Researcher: The target is a polyketide cyclase from Sphingomonadales: MVEETVFAAPISQLRIWSLLSDLPTYRQWHPHYRFMRRCQKGCHAQMSRLFFNWRRIRMWVKIESEEKPRVFGWTSKLSSLCRINERYVIVPTQGGADIQHIVEFKGVLGEIAGRLSRREIREEMAQQDAALLKALKKQTLRPPRGKGQLKLVPASTRRRTND

The starting binder is a nanobody: QVQLQESGGGLVQAGGSLRLSCAASGNIDNIILTGWYRQAPGKEREFVAGIFVGGLIVYADSVKGRFTISRDNAKNTVYLQMNSLKPEDTAVYYCAVELPDESDYPGPARYWGQGTQVTVSS

Here is the predicted structure of the unmutated complex.
């Protein structure tokens, strides 16, 4: 199941990507997500997510930034049966950029859970899109923050398959 | 750590009903999914019904309309009401919970109950 929105911003592609990738600032502008910590090695970060104004849950997400400055996103394993990919695709325009916000539900239960929650997902995405636009318009000369502003978590001493 | 205690299994005639219970204790504040699974002899364990955080309920197609999952938050207990039981519902039924990975690495952690036998005779 895929849910998506498209909206325009009077801000350059690179500046939009820079705000989206500045994980420490999410607590300042994002209505539902906070980033708490990041692994020293690899591409994982700990997200604190508010679900439908109900309950805040901490989870690890895989940051996906392979297509800088065009695409930024992450993948959450909500459960062993439900994965959520969330990403922004940024396309330059004469007046700034178009932003495509995409939320994709995968896994045995992901397709069903996404369909049953479609209205709540749309409401959350609308709030997130409005907050992103507001943050982009406010951010004109603010220097970008470095990756070291999140608490870094050293490589685990436990066995792993994706190190 | 989460501990799960299942109860309510047994022997029942086809067309009958049973109610399974799963009581959870321990570090339960971060549960994302509470679910019922079943495993028939010689088959893989399959999803039956679950409650996601926020109250979303999901059923497998094979049980939709016959089984009802519910939650008593005060008792930290999840129930599976099984109606119109068929011989093909015969299995060991397991309660499971999934939490965000408690380690510094990605992936949900899953904890299982010991299972309760459900036998449906024709």
């Amino acid at each position: 199941m895929v849910e998506e929105t498209v909206f325009a911003a009077p801000i350059s592609q690179l500046r939009i990507w820079s705000l989206l990738s500045d994980l420490p600032t999410y607590r300042q502008w994002h209505p539902h997500y906070r980033f708490m910590r990041r692994c020293q090695k690899g591409c994982h970060a700990q997200m604190s997510r508010l679900f439908f104004n109900w309950r805040r849950i901490r989870m690890w997400v895989k940051i996906e930034s392979e297509e800088k400055p065009r695409v930024f996103g992450w993948t959450s394993k909500l459960s062993s049966l439900c994965r959520i990919n969330e990403r922004y695709v940024i396309v330059p325009t004469q007046g700034g950029a178009d932003i495509q916000h995409i939320v994709e539900f995968k896994g045995v239960l992901g397709e069903i859970a996404g369909r049953l929650s479609r209205r709540e997902i749309r409401e959350e995405m609308a709030q997130q899109d409005a907050a992103l636009l507001k943050a982009l318009k406010k951010q004109t000369l603010r220097p970008p923050r470095g990756k070291g502003q999140l608490k870094l978590v050293p490589a685990s001493t436990r066995r792993r398959t994706n190190d | 750590q989460v501990q799960l205690q299942e109860s309510g299994g047994g022997l029942v005639q086809a067309g009958g009903s049973l109610r399974l219970s799963c009581a959870a204790s321990g570090n339960i504040d971060n549960i994302i999914l509470t679910g019922w699974y079943r495993q028939a002899p010689g088959k893989e364990r399959e999803f039956v019904a679950g409650i996601f955080v926020g109250g979303l309920i999901v059923y497998a197609d094979s049980v939709k309309g016959r089984f009802t999952i519910s939650r008593d938050n005060a008792k930290n207990t999840v129930y599976l009401q099984m109606n119109s039981l068929k011989p093909e519902d015969t299995a060991v039924y397991y309660c499971a919970v999934e939490l965000p990975d408690e380690s510094d690495y990605p992936g949900p952690a899953r904890y299982w109950g010991q299972g309760t036998q459900v036998t449906v005779s024709s």

How does it sit on the target?

Modeller: All structures and binding outcomes here are computed rather than measured, and numbering runs sequentially along each chain, without an antibody scheme. In the binder's CDR2 loop, Phe52, Leu56 and Val58 cover a hydrophobic helix bearing target Leu109, Ile112, Ala113 and Leu116. CDR1's Ile32 rests on target Ile57 and Leu78, while CDR3 lies across neighbouring strands and loops, making several polar contacts.

Researcher: Take that as the template. Binder Ile32 has those hydrophobic partners, and Glu98 hydrogen-bonds to target Ser80. How does a candidate with I32E and E98D compare in predicted affinity?

Modeller: It falls far short, with no reliable pose. A charge among hydrophobic side chains may be costly, but the two replacements cannot be separated here.

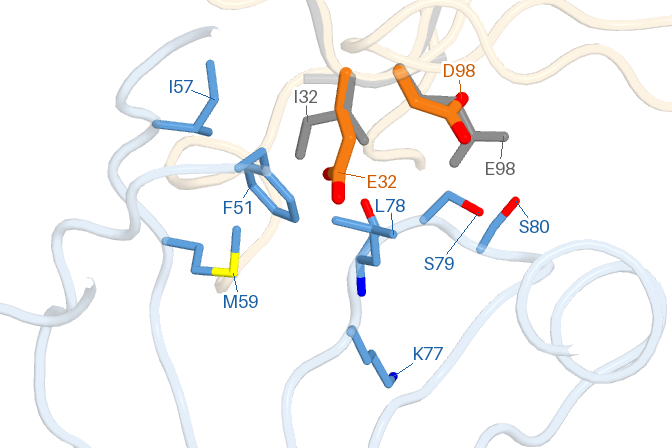
I32E and E98D laid onto the earlier pose, with old side chains gray, new ones orange and target residues, including Ile57, Leu78 and Ser80, blue. Throughout, dashed lines are the polar contacts of just the one model drawn; only those that persist from model to model count as bonds in the text.

Researcher: In CDR3, Asp104 forms a salt bridge with target Arg37, Tyr105 touches target Arg160, and Arg110 hydrogen-bonds to target Ser80. Are D104S, Y105F and R110L bad news for predicted binding?

Modeller: Yes, bad news, so the template stays. The candidate's placement is uncertain, and contacts cannot explain the loss.

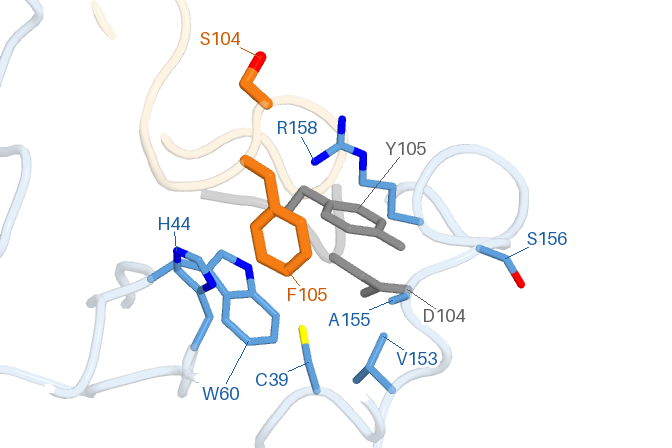
Y105F and D104S near target His44, Trp60 and Arg158.

Researcher: Binder Phe52 nestles among target Leu78, Cys82, Leu109 and Ala113, while binder Pro108 meets target Lys77 and Ser79. Do F52L and P108F make the modelled binding less effective?

Modeller: No, about equally effective, and neither is kept. Leu52 only grazes target Ala113, while Phe108 lies against target Ser79 and Ser80. A loss and a gain might cancel.

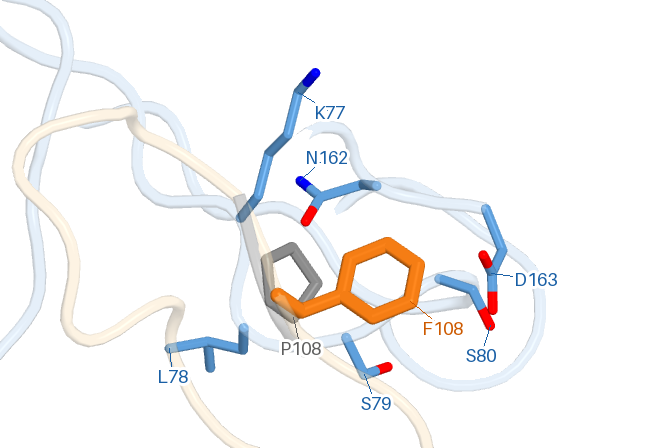
P108F beside target Lys77, Ser79 and Ser80.

Researcher: Binder Tyr105 leans on target Arg160, and binder Ala109 has no lasting contact. How do Y105P and A109I stack up against the template?

Modeller: Ahead in predicted binding, making this the new template. Pro105 brushes target His44, and Ile109 finds no steady partner. Proline may help shape CDR3, though neither replacement is isolated.

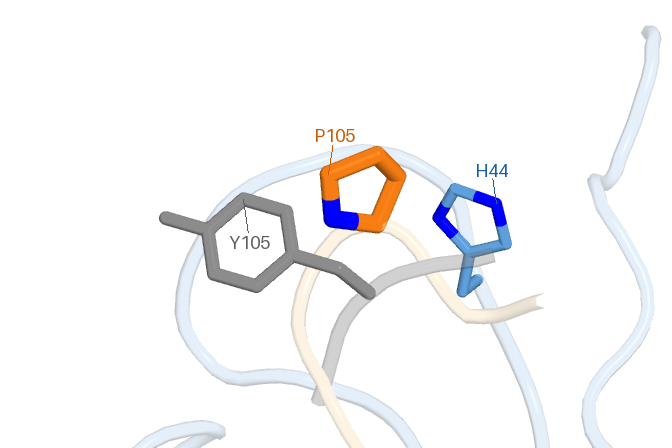
Y105P near target His44, with the old binder laid onto the new pose.

Researcher: Binder Ser103 now just reaches target Ala155. Does S103T retain, exceed or fall short of the template's computed binding?

Modeller: It retains it and is not adopted. Thr103 skims target Arg158 and Arg160, so the added methyl seems to have little to grip.

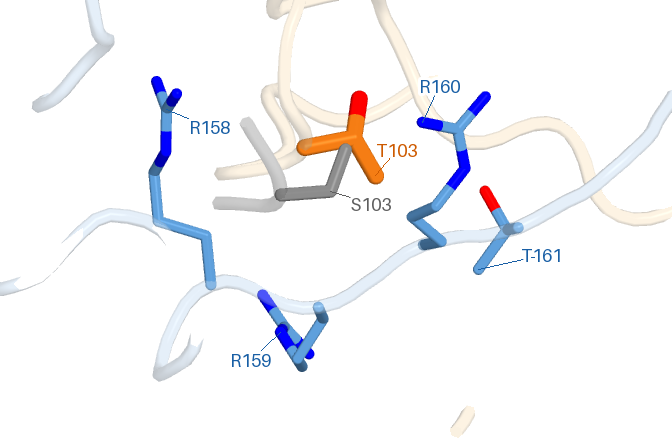
S103T near target Arg158 and Arg160.

Researcher: Binder Ile32 contacts target Leu78, Ser103 grazes target Ala155, and Pro106 rests on target His44 and Trp60. Is a candidate with I32Y, S103Y and P106I predicted to bind more strongly?

Modeller: No, more weakly. Tyr32 adds hydrogen bonds to the backbone of target Lys77 and Leu78, Tyr103 brushes target Trp60, and Ile106 meets target Arg159. However, binder Glu98 loses a hydrogen bond to target Ser80. The larger residues may disturb the fit.

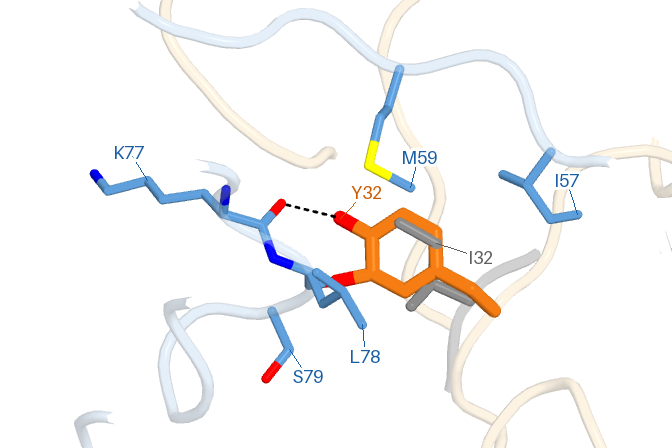
I32Y beside target Ile57, Lys77 and Leu78.

Researcher: In this template, binder Asp104 lies against target Ala155. How does D104S alone compare in expected affinity?

Modeller: It outperforms the template and takes its place. Ser104 only skims target Trp60, but binder Pro100 gains contact with target Ile57 and Arg58, and binder Asp101 gains a backbone hydrogen bond to target Trp60. Although other contacts go, a small neutral residue may let CDR3 settle better against the strands.

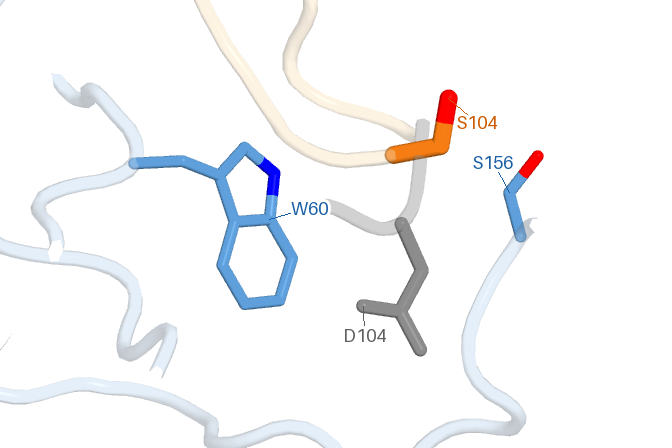
D104S near target Trp60 and Ser156, with the old binder laid onto the new pose.

Researcher: Binder Asp101 has that backbone bond, while Gly55 and Tyr111 lack steady partners. Are G55S, D101E and Y111W bad news for predicted binding?

Modeller: No, neither good nor bad, so they are left out. Glu101 keeps the bond and adds a salt bridge to target Arg160, Trp111 reaches target Thr161 and Asn162, and Ser55 stays free. Contacts with the target's tail may be worth little.

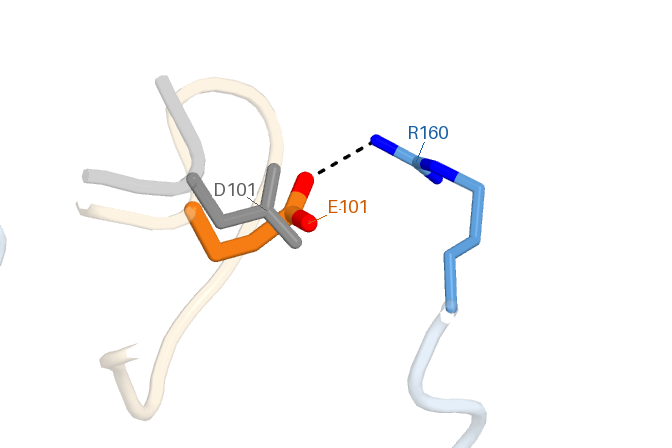
D101E beside target Arg160.

Researcher: In CDR2, Val53 touches target Phe51 and Arg55, and Gly54 grazes target Trp54. Do V53F and G54T render the binder less effective?

Modeller: No, it is predicted to bind more effectively, and both join the template. Phe53 spans target Phe51, Trp54, Arg55 and Ile57, while Thr54 meets the target's own Phe52. Together they probably cover this aromatic patch more fully.

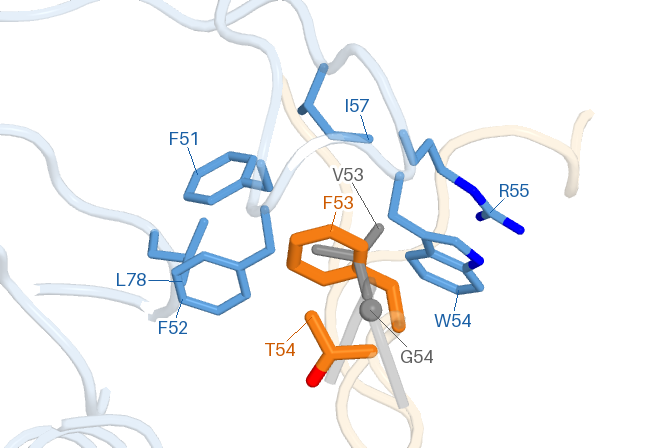
V53F and G54T among target Phe51, Phe52, Trp54, Arg55 and Ile57.

Researcher: The binder's Phe52 sits on target Leu109 and Ala113. How does F52Y stack up on modelled binding?

Modeller: Far behind the template. Tyr52 keeps target Leu109 and hydrogen-bonds to target Ser79, but loses Ala113. The new bond probably cannot repay the cost of fitting a hydroxyl into a hydrophobic site.

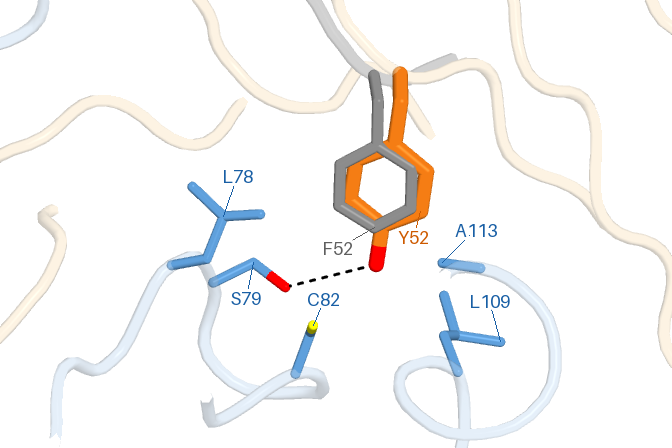
F52Y among target Ser79, Leu109 and Ala113.

Researcher: Binder Arg110 hydrogen-bonds to target Ser80. Does R110A retain, exceed or fall short of the template's predicted binding?

Modeller: It retains it, and the template stands. Ala110 has no steady contact, suggesting that the arginine's bond is dispensable.

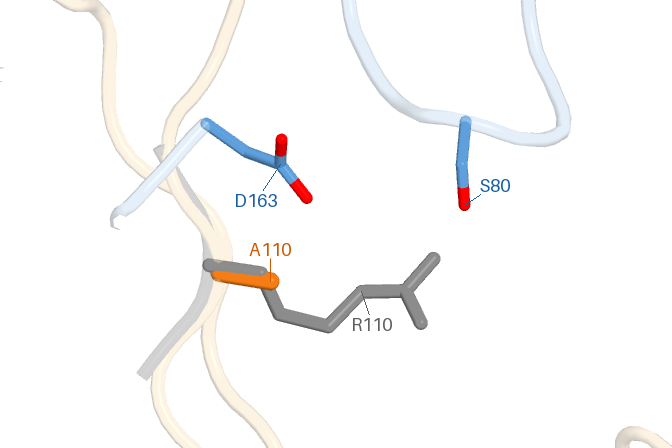
R110A near target Ser80 and Asp163.

Researcher: Binder Thr54 contacts target Phe52, binder Ile57 grazes target Leu116, and Pro105 now nestles against target Cys39, His44 and Trp60. Do T54G, I57R and P105Y give a stronger predicted binder?

Modeller: No, a weaker one. Gly54 gives up target Phe52, Arg57 still only grazes target Leu116, and Tyr105 loses target Cys39. Binder Glu102 also loses its backbone bond to target Gln46. Poorer packing or a looser loop could be responsible.

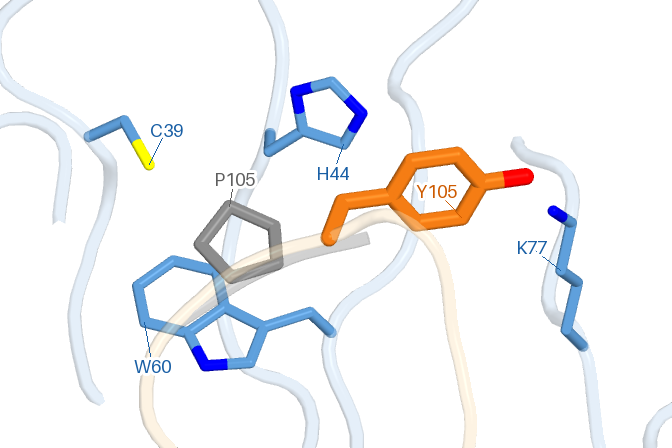
P105Y beside target Cys39, His44 and Trp60.

Researcher: Binder Glu98 touches target Ser79 and hydrogen-bonds to Ser80, while binder Asp101 has its backbone bond to target Trp60. How do E98S and D101W compare with the template in computed affinity?

Modeller: They fall far short. Ser98 hardly reaches target Leu78 and Ser79, while Trp101 keeps the backbone bond and meets target Arg159. Binder Phe52 also loses target Leu109, so the pair may unsettle the interface beyond CDR3.

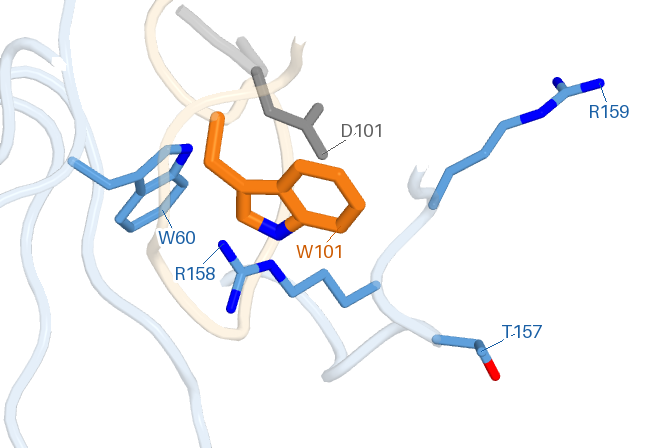
D101W near target Trp60 and Arg159.

Researcher: Binder Glu98 holds target Ser79 and Ser80, Pro100 lies on target Arg58 and Met59, and Pro106 touches target His44. Are E98D, P100N and P106E bad news for predicted binding?

Modeller: No, good news, and this becomes the template. Asp98 keeps only target Ser79, Asn100 hydrogen-bonds to the backbone of target Arg58, and Glu106 brushes target Lys77. Binder Pro105 gains a backbone bond to target His44. Removing the prolines may let CDR3 follow the strands better. Since Asp98 is tolerated here, I32E looks the likelier cause of the earlier loss with E98D, though the surroundings differ.

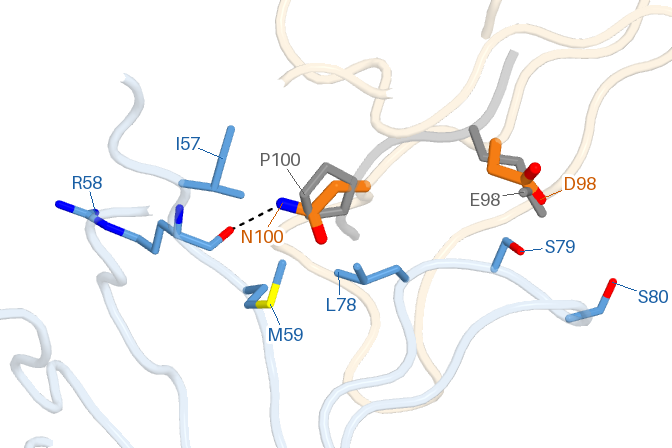
E98D and P100N beside target Arg58, Met59, Ser79 and Ser80.

Researcher: Binder Ile31 has no steady partner, Leu33 skims target Ser79 and Leu109, and binder Ile57 skims target Leu116. Do I31L, L33V and I57P make the modelled binding less effective?

Modeller: No, about equally effective, and none is kept. Their contacts stay faint or absent, which probably explains the tolerance.

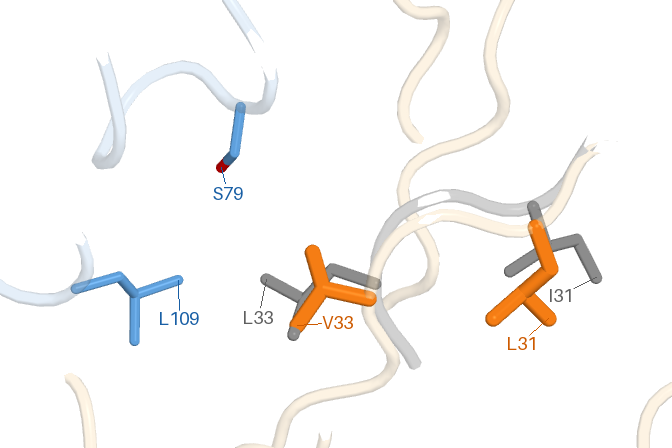
L33V and I31L with target Ser79 and Leu109.

Researcher: Binder Leu56 rests on target Ala113 and Leu116, Ser104 brushes target Trp60, and Pro108 contacts target Lys77 and Leu78. How does a candidate with L56F, S104L and P108F stack up?

Modeller: Far behind in predicted binding, with no dependable pose. The extra bulk may crowd the interface, but no single replacement can be blamed.

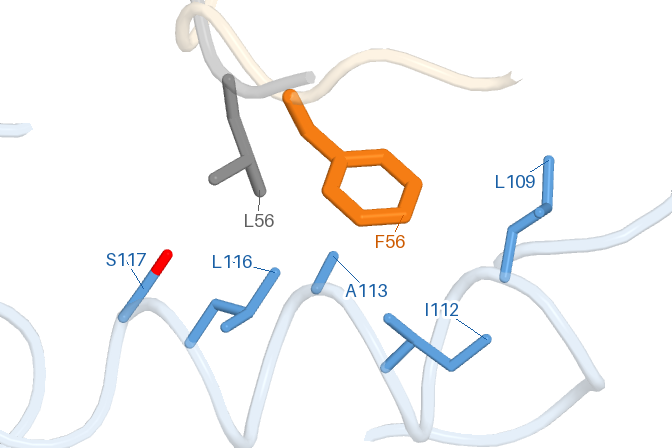
L56F near target Ile112, Ala113 and Leu116.

Researcher: Binder Phe52 now contacts target Cys82, Leu109 and Ala113. Does F52K retain, exceed or fall short of the template's expected binding?

Modeller: It falls far short and cannot be placed reliably. Burying lysine's charge at this hydrophobic site is probably too costly, in keeping with the tyrosine result.

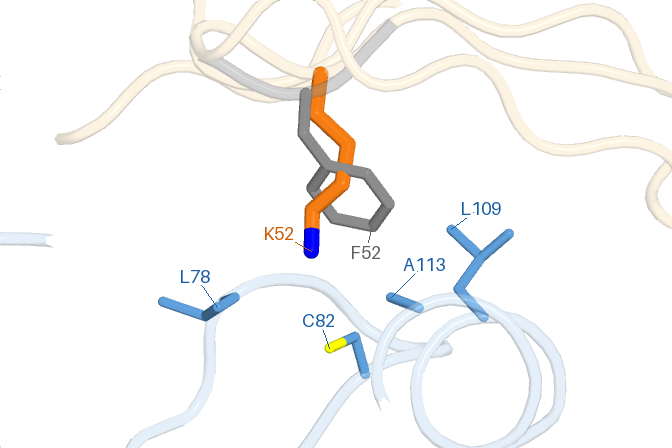
F52K with target Leu78, Cys82, Leu109 and Ala113.

Researcher: Binder Ile57 only just reaches target Leu116. Does I57P alone give a stronger predicted binder?

Modeller: No, an equivalent one, so the template stays. Pro57 makes the same faint contact, suggesting that this side chain contributes little.

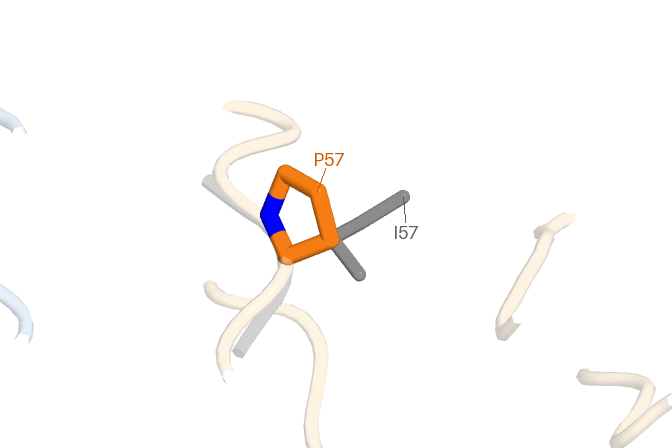
I57P, with no target residue close enough to be drawn.

Researcher: Which design comes out best overall?

Modeller: The one carrying V53F, G54T, E98D, P100N, D104S, Y105P, P106E and A109I. It is predicted to bind far better than the start, with a confidently modelled interface.

Its sequence is: QVQLQESGGGLVQAGGSLRLSCAASGNIDNIILTGWYRQAPGKEREFVAGIFFTGLIVYADSVKGRFTISRDNAKNTVYLQMNSLKPEDTAVYYCAVDLNDESSPEGPIRYWGQGTQVTVSS

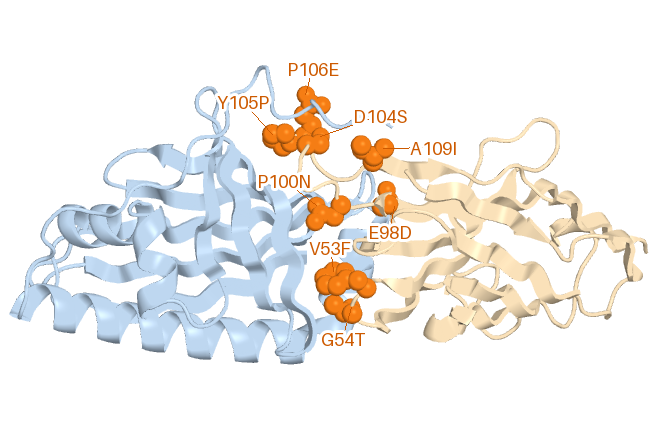
The whole final complex, with the target pale blue, the binder pale orange and side chains that differ from the start as orange spheres.

Researcher: What does this target want from a binder?

Modeller: The predictions favor a hydrophobic face against the target's helix, made of binder Phe47, Phe52, Leu56 and Val58, with binder Ile32 on target Leu78. Position 52 gives the clearest lesson: leucine is tolerated alongside another replacement, but tyrosine or lysine alone is very costly. Next to it, aromatic Phe53 and small Thr54 are favored as a pair on the patch around target Phe51.

In CDR3, they favor small, neutral Ser104 and a loop that follows the target's strands through backbone hydrogen bonds. Binder Pro105 fits against target Cys39, His44 and Trp60, polar Asn100 bonds to target Arg58, and Asp98 rests on target Ser79, although each of these arrives with other replacements.

They argue against a hydroxyl or charge at binder position 52 and, less certainly, against charge at 32 or adding bulk at 56, 104 and 108 together. Changes at binder positions 31, 33, 57 and 110, and extra contacts with the target's tail, show no predicted benefit.